The target is an Imm48 family immunity protein from Acinetobacter: MTWQIEQNWDAGYDNIALLQSLISRKKLLLFKTTSKLFSEETVVEEHRILISKFTHQLFLSIGKPFEKTTELERQILASFSFGAIHAQCFLNQLPALEIHKLAIFSLTAEFKYTPQQAKDFVEHLIQVASDKELHPTTHAIIHRGIDGHRQFINSDYVNLSNNINGILTLICP

The starting binder is a nanobody, numbered sequentially along its chain: QLQLVESGGGLVQAGGSMRLSCAASRNIFFYTMGWHRQAPGKQRELVAKILDTVINYADSVKGRFTISRDNTKNTVYLQMNSLKVEDTAVYYCAAYYPPFKELYWGQGTQVTVSS

Predicted complex (target, then binder):
Amino acid sequence: MTWQIEQNWDAGYDNIALLQSLISRKKLLLFKTTSKLFSEETVVEEHRILISKFTHQLFLSIGKPFEKTTELERQILASFSFGAIHAQCFLNQLPALEIHKLAIFSLTAEFKYTPQQAKDFVEHLIQVASDKELHPTTHAIIHRGIDGHRQFINSDYVNLSNNINGILTLICP
Amino acid sequence: QLQLVESGGGLVQAGGSMRLSCAASRNIFFYTMGWHRQAPGKQRELVAKILDTVINYADSVKGRFTISRDNTKNTVYLQMNSLKVEDTAVYYCAAYYPPFKELYWGQGTQVTVSS
Repeated sequence: MTWQIEQNWDAGYDNIALLQSLISRKKLLLFKTTSKLFSEETVVEEHRILISKFTHQLFLSIGKPFEKTTELERQILASFSFGAIHAQCFLNQLPALEIHKLAIFSLTAEFKYTPQQAKDFVEHLIQVASDKELHPTTHAIIHRGIDGHRQFINSDYVNLSNNINGILTLICP
Repeated sequence: QLQLVESGGGLVQAGGSMRLSCAASRNIFFYTMGWHRQAPGKQRELVAKILDTVINYADSVKGRFTISRDNTKNTVYLQMNSLKVEDTAVYYCAAYYPPFKELYWGQGTQVTVSS
């Protein structure tokens, strides 16, 4: 009996293709007039709370607060968090607009980027997620963030800590 | 912001070799680092760029020039071999930060190739 190595290859790899598809369908979101606005606002707020909790857990895992991080560390953490946001949206069947909104929220509220910086950075992350050749290392970090989301929702904080700190040790001197 | 300091330029005979260095004041891991050059009376042109493991060269320098980086020293190099008189120019280090679309330039270093 041969075990499939891909058992550790969950739906995470397909999430990048889904994100690319959702970007391509950006125009179709303009036709969603689901005026269940109150219900959608409540769902968005619940996901924002989860993203904030995930980000808080990342800072606990690395053992330093935001103010003590370098820009290099923040770029890695933000890219990792983008992967987690993508996974959260995929698992909850959220529309592409919500992925973009949650990513902008994360970069502005949690990582303190300006609105313009966050907009440009989300655009960059979306491009890298759909084209590995643009920045292979950032593409890999996004994928590790997909795994990080699974670790977080399962309360597997030991593996989450090893995941993010493994990346930081490799890239940060 | 990000400061770039070129070094290594000077006078060299045609067919010779020279290495340029560019020291950055901050970590360059997520930057597209590159070399541009401007010959007298010409527009500035891309020579080589590197982002992560992806490298691109201008056709005029392929096989003769090699770009490399040392992230532990925040330094980018341009190894120039088989130099030609037409390689004479001011060489500028450039850093592009794709996340925020920010571009930074060094002050330049003169390379003069004599026949």

Every structure and outcome here is a model's prediction, untested by experiment.

## Mutant 1: N27Q and L51F

What happens when N27Q in CDR1 and L51F in CDR2 enlarge two binder side chains? The model finds binding less likely, so the starting design remains the parent sequence. There, Asn27 rests against target Leu72, and Leu51 against target His135. Larger residues may crowd these spots, but the mutant cannot be placed reliably, and either mutation could be responsible.

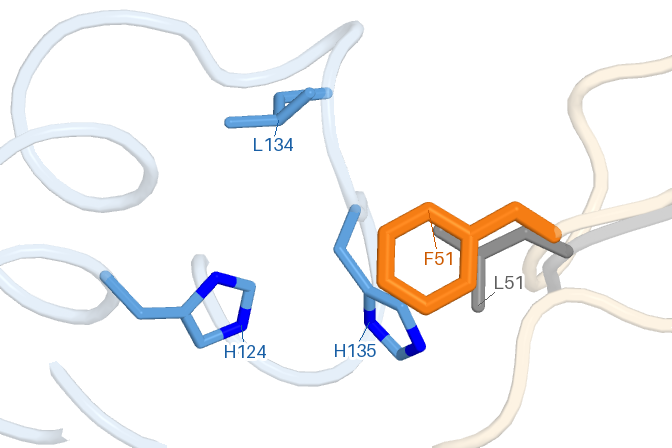
L51F is shown with the old side chain in gray, the new one in orange, and target His124, Leu134 and His135 in blue. Each close-up shows one of several predicted models, with close polar atoms joined by dashes; the text counts only contacts that most of the models share.

## Mutant 2: P98L and K101Y

How does CDR3 respond to P98L with K101Y? Predicted binding becomes far less likely, and neither is kept. Pro98 lies against target His124, while Lys101 forms salt bridges with target Asp120 and Glu123. Tyrosine lacks the positive charge that suits those acids, a plausible cost, though the effects of the two mutations cannot be separated.

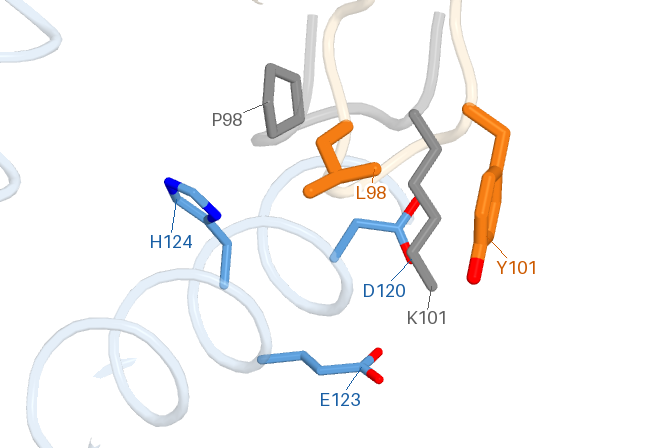
K101Y and P98L are overlaid on the earlier pose beside target Asp120, Glu123 and His124.

## Mutant 3: F100N and E102Q

What if F100N and E102Q put two neutral amides in CDR3? This mutant is more likely to bind, by the model, and becomes the parent sequence. Phe100 packed against target Tyr113, Gln117 and Phe121, whereas Asn100 only grazes target Asp120. Position 102 makes no lasting contact before or after.

Elsewhere, binder Phe29 gains packing and a backbone hydrogen bond with target His135, while binder Phe30 leaves target Ile76 and His135. Binder Pro99 trades a backbone hydrogen bond with target Phe121 for contact with Asp120. This rearrangement may outweigh the lost aromatic packing, but neither mutation can be credited alone.

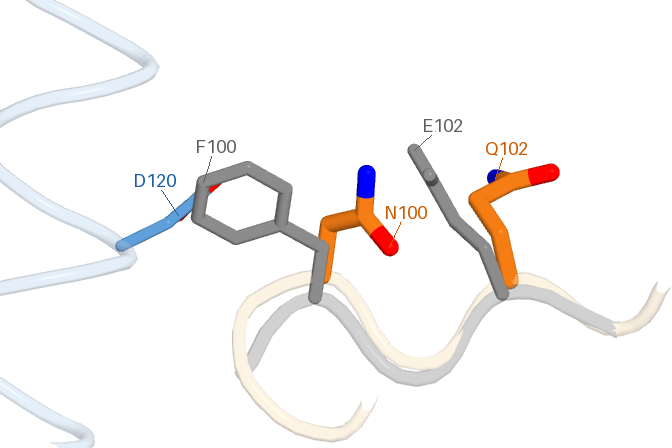
F100N and E102Q appear with target Asp120, the old binder overlaid on the new pose.

## Mutant 4: P98L

What does P98L do alone? The model rates binding far less likely, and proline stays. Pro98 touches target His124, but the mutant has no dependable placement. Leucine is bulkier and frees the backbone, which may unsettle CDR3 in this particular sequence.

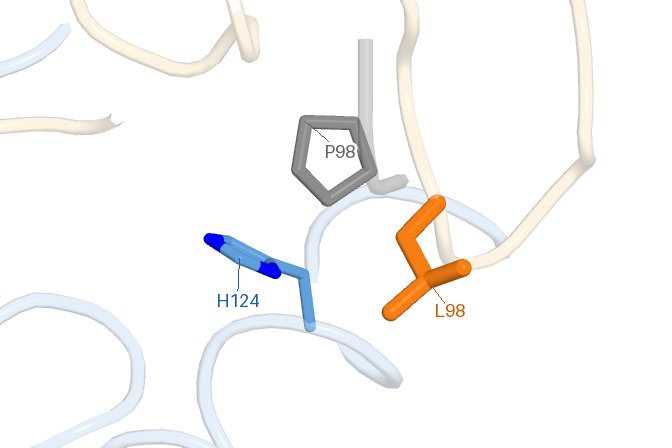
P98L is shown beside target His124.

## Mutant 5: Y97A

What comes of trimming a CDR3 ring to a methyl group with Y97A? The predicted chance of binding falls sharply, so tyrosine is retained. Tyr97 only brushes target Gln75 and Phe121, too little to explain the loss. Its ring may help support the loop's shape.

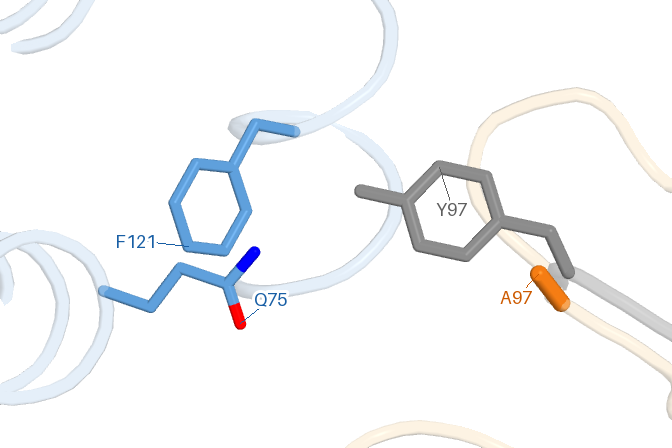
Y97A is shown with target Gln75 and Phe121.

## Mutant 6: F29S and F30Q

Suppose F29S and F30Q make two CDR1 residues polar: what follows? Binding is far less likely in the model, and both are dropped. Phe29 nestles among target Leu72, His135, Thr137 and Ile171, while Phe30 meets target Gln75 and Phe121. Serine and glutamine probably cannot cover this partly hydrophobic surface as the rings do.

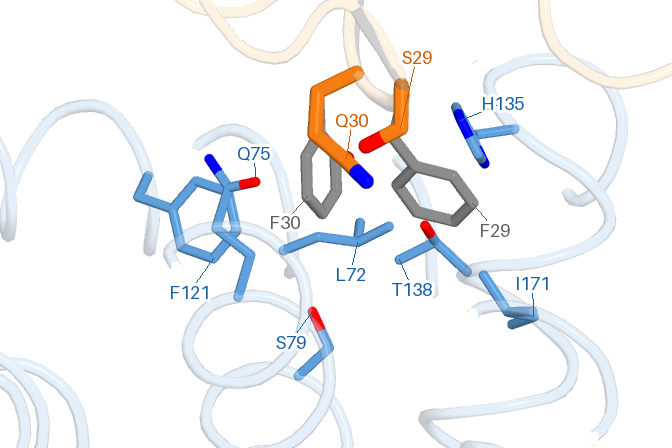
F29S and F30Q are overlaid on the earlier pose near target Leu72, Gln75, Phe121, His135 and Ile171.

## Mutant 7: L51V and V54T

How do L51V and V54T fare in CDR2? Together they raise the modelled likelihood of binding and enter the parent sequence. Leu51 packed against target His135, while the shorter Val51 just skims Leu134 and His135. Val54 touched target Pro136, but the more polar Thr54 has no steady partner. These lighter contacts do not explain the gain, though a smaller residue at 51 might ease crowding.

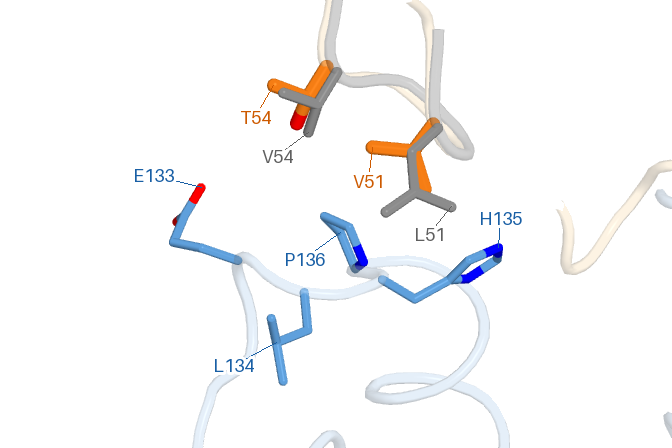
L51V and V54T are shown with target Glu133, Leu134, His135 and Pro136.

## Mutant 8: F29L

What is the effect of F29L, which swaps one hydrophobic CDR1 residue for another? The mutant is far less likely to bind, by the model, and is set aside. Leu29 keeps the backbone hydrogen bond to target His135 and the packing on Ile171, but stops packing against Leu72, His135 and Thr137.

Binder Phe30 shifts from target Phe121 and Thr138 toward Leu72, Ile76 and His135, and the binder's framework Thr72 loses target Pro173. Hydrophobicity alone seems insufficient at 29, where the site appears to suit a broad, flat ring.

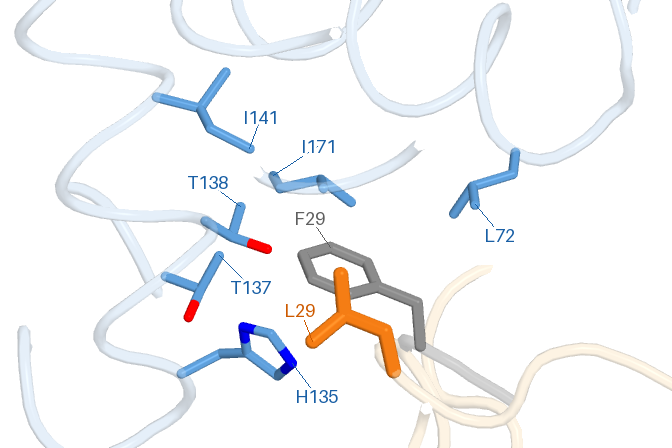
F29L is shown among target Leu72, His135, Thr137 and Ile171.

## Mutant 9: Y97A and P98L

What happens when Y97A and P98L are combined in CDR3? The model makes binding far less likely, leaving the parent sequence unchanged. Tyr97 lightly touches target Gln75 and Phe121, and Pro98 meets target His124, but the mutant's contacts are uncertain. Y97A was costly alone, so this result says little about leucine's share.

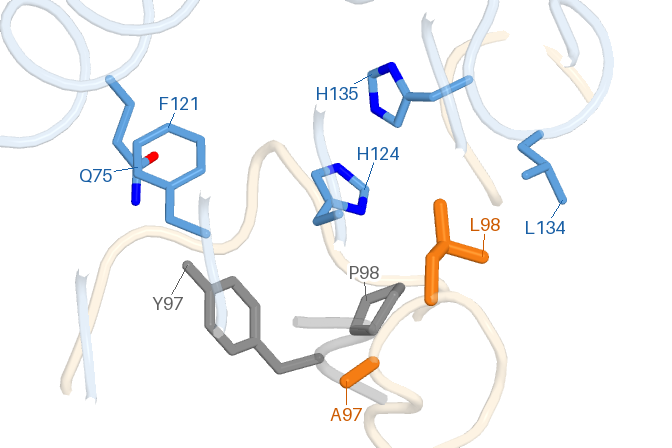
Y97A and P98L appear near target Gln75, Phe121 and His124.

## Mutant 10: T53R and N100S

Where do T53R in CDR2 and N100S in CDR3 lead? They lower the predicted chance of binding and are not carried forward. Thr53 grazes target Pro136 and Thr137, while the long, charged Arg53 finds no stable contact. Ser100 brushes target Asp120 just as Asn100 does. Such small contact changes leave the cause unclear.

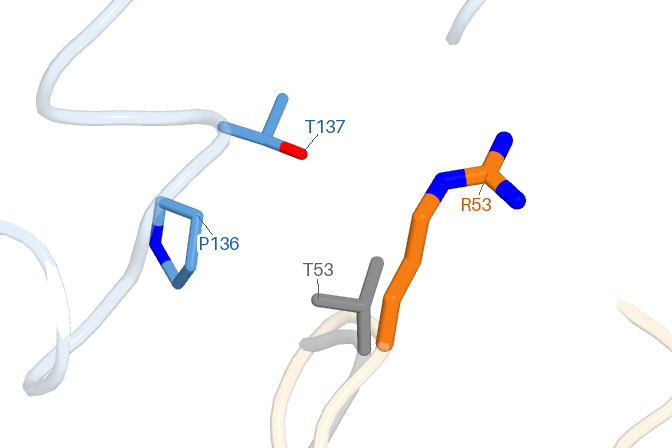
T53R is shown beside target Pro136 and Thr137.

## Mutant 11: F29M and Y97D

What about F29M in CDR1 with Y97D in CDR3? Binding is judged far less likely by the model, so both rings stay. Flexible methionine may fill the space between target Leu72, His135 and Ile171 less well than Phe29. Aspartate puts a charge where Tyr97 approaches target Gln75 and Phe121. Without a trustworthy complex, both explanations are tentative.

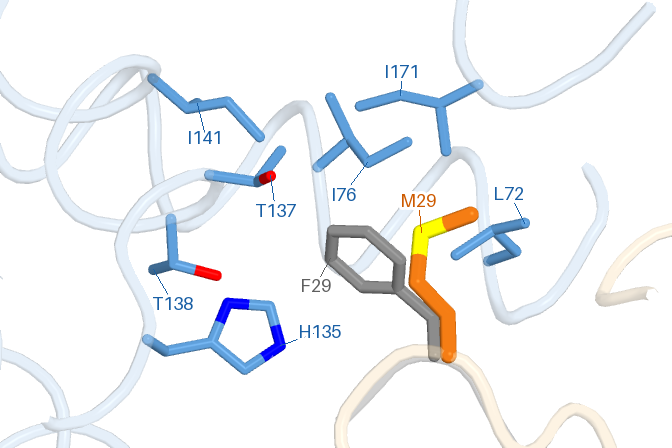
F29M is overlaid on the earlier pose among target Leu72, His135, Thr137 and Ile171.

## Mutant 12: F29Q and P99V

How does the binder take F29Q in CDR1 and P99V in CDR3? Its modelled likelihood of binding drops steeply, and the pair is discarded. Glutamine brings a polar amide to Phe29's place by target Leu72 and Ile171. Valine replaces the rigid Pro99 ring that lies against target Asp120, Phe121 and His124. Either change could disrupt the fit.

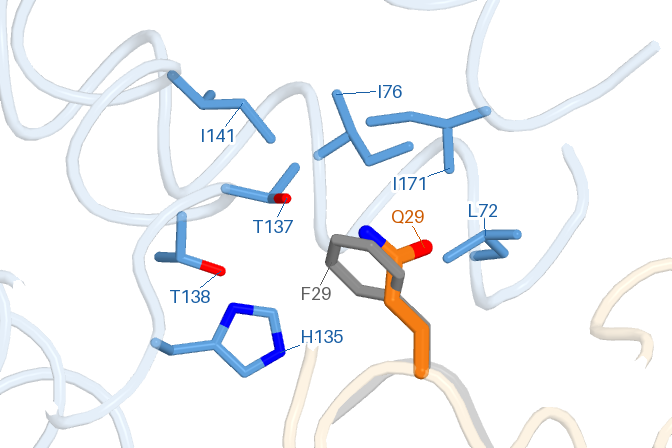
F29Q is overlaid on the earlier pose near target Leu72, His135, Thr137 and Ile171.

## Mutant 13: D52S and P98L

What results from D52S in CDR2 alongside P98L in CDR3? The mutant is predicted to be far less likely to bind and is not kept. Asp52 packs against target His135, Pro136 and Thr137, and hydrogen bonds to both the backbone and side chain of Thr137. Short, neutral serine may be unable to match this, although the accompanying change beside target His124 prevents firm blame.

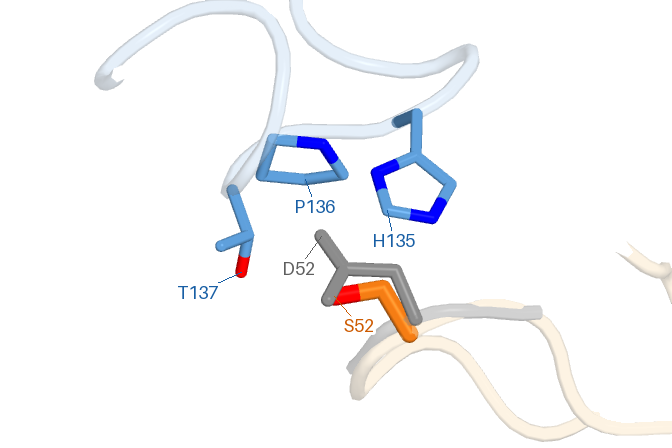
D52S is overlaid on the earlier pose beside target His135, Pro136 and Thr137.

## Mutant 14: P98L

What does P98L alone do in the current parent sequence? This time the model finds binding more likely, and the mutation is adopted. Leu98 packs against target His124, as proline did. Binder Tyr97 now hydrogen bonds to target Gln75, Asn100 settles against target Asp120, and Phe29 reaches target Ile76, while Phe30 loses target Thr138.

This sequence differs from mutant 4 only by L51V and V54T. Those CDR2 mutations may let the interface accommodate leucine, though the contacts do not show how. A mutation's predicted effect can reverse when its background changes.

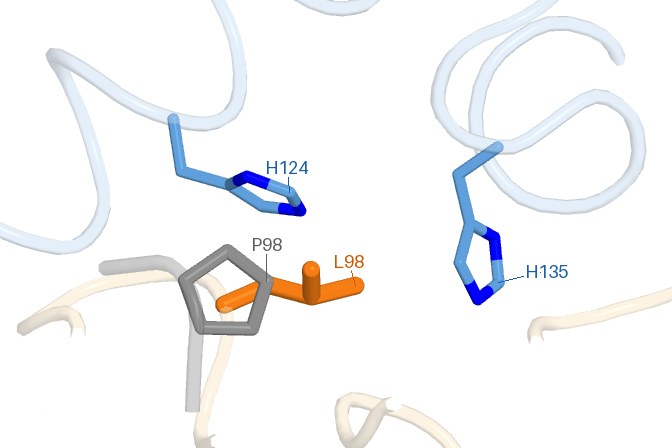
P98L is shown with target His124 and His135.

## Mutant 15: Y97G and N100L

How do Y97G and N100L affect CDR3? By the model, they leave the nanobody far less likely to bind, and neither is retained. Glycine removes the side chain that hydrogen bonds to target Gln75 and may loosen the loop. Leucine replaces polar Asn100 beside the charged target Asp120. Both could contribute.

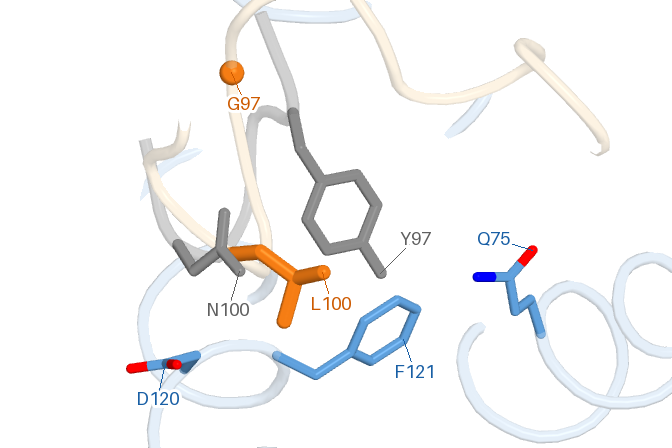
Y97G and N100L are overlaid on the earlier pose with target Gln75, Asp120 and Phe121.

## Mutant 16: L98P and N100L

What if L98P restores the CDR3 proline alongside N100L? Predicted binding is far less likely, so the parent sequence stands. Leu98 and Asn100 contact target His124 and Asp120 respectively, whereas the mutant finds no convincing position. It differs from mutant 7, which had one, only by N100L. This suggests that leucine suits the spot beside target Asp120 poorly.

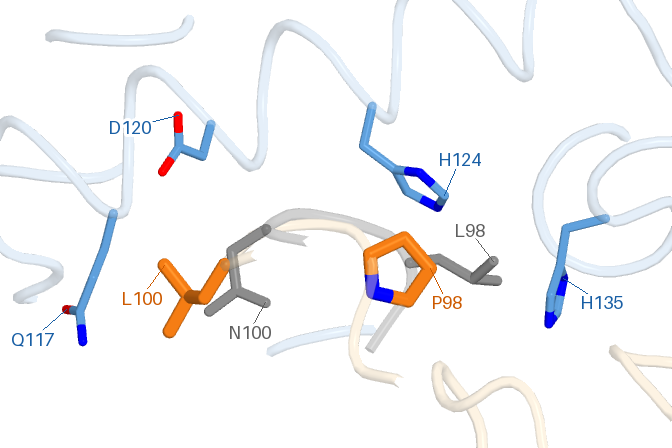
L98P and N100L appear with target Gln117, Asp120, His124 and His135.

## What the target wants from a binder

The best design is mutant 14, which carries L51V, V54T, P98L, F100N and E102Q and is far more likely to bind than the start, by the model.

Its sequence is: QLQLVESGGGLVQAGGSMRLSCAASRNIFFYTMGWHRQAPGKQRELVAKIVDTTINYADSVKGRFTISRDNTKNTVYLQMNSLKVEDTAVYYCAAYYLPNKQLYWGQGTQVTVSS

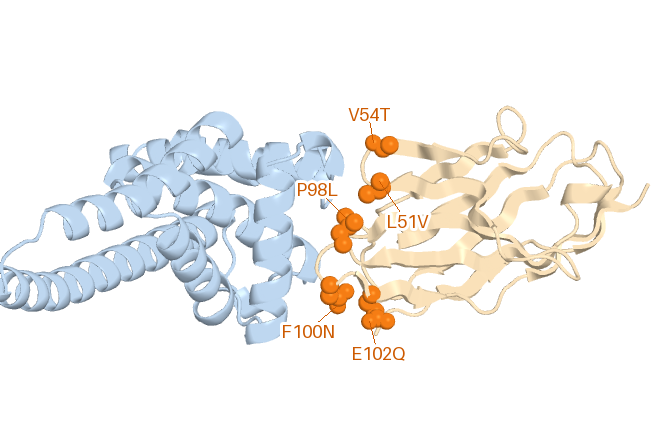
The final complex shows the target in pale blue and the binder in pale orange, with side chains changed from the start as orange spheres.

The predictions favor phenylalanine at binder position 29, set among target Leu72, Ile76, His135, Thr137 and Ile171, and tyrosine at 97, hydrogen bonded to target Gln75. Single mutations support both choices. The modelled interface also uses aromatic Phe30 against target Gln75 and Phe121, Asp52 bonded to target Thr137, and compact Pro99 against target Asp120, Phe121 and His124, although these three were only changed in pairs.

Around that core, the model prefers polar Asn100 beside target Asp120, and Leu98 against target His124 when Val51 and Thr54 are present. It argues against removing the ring at 29 or 97, even for another hydrophobic residue at 29, and against leucine at 100.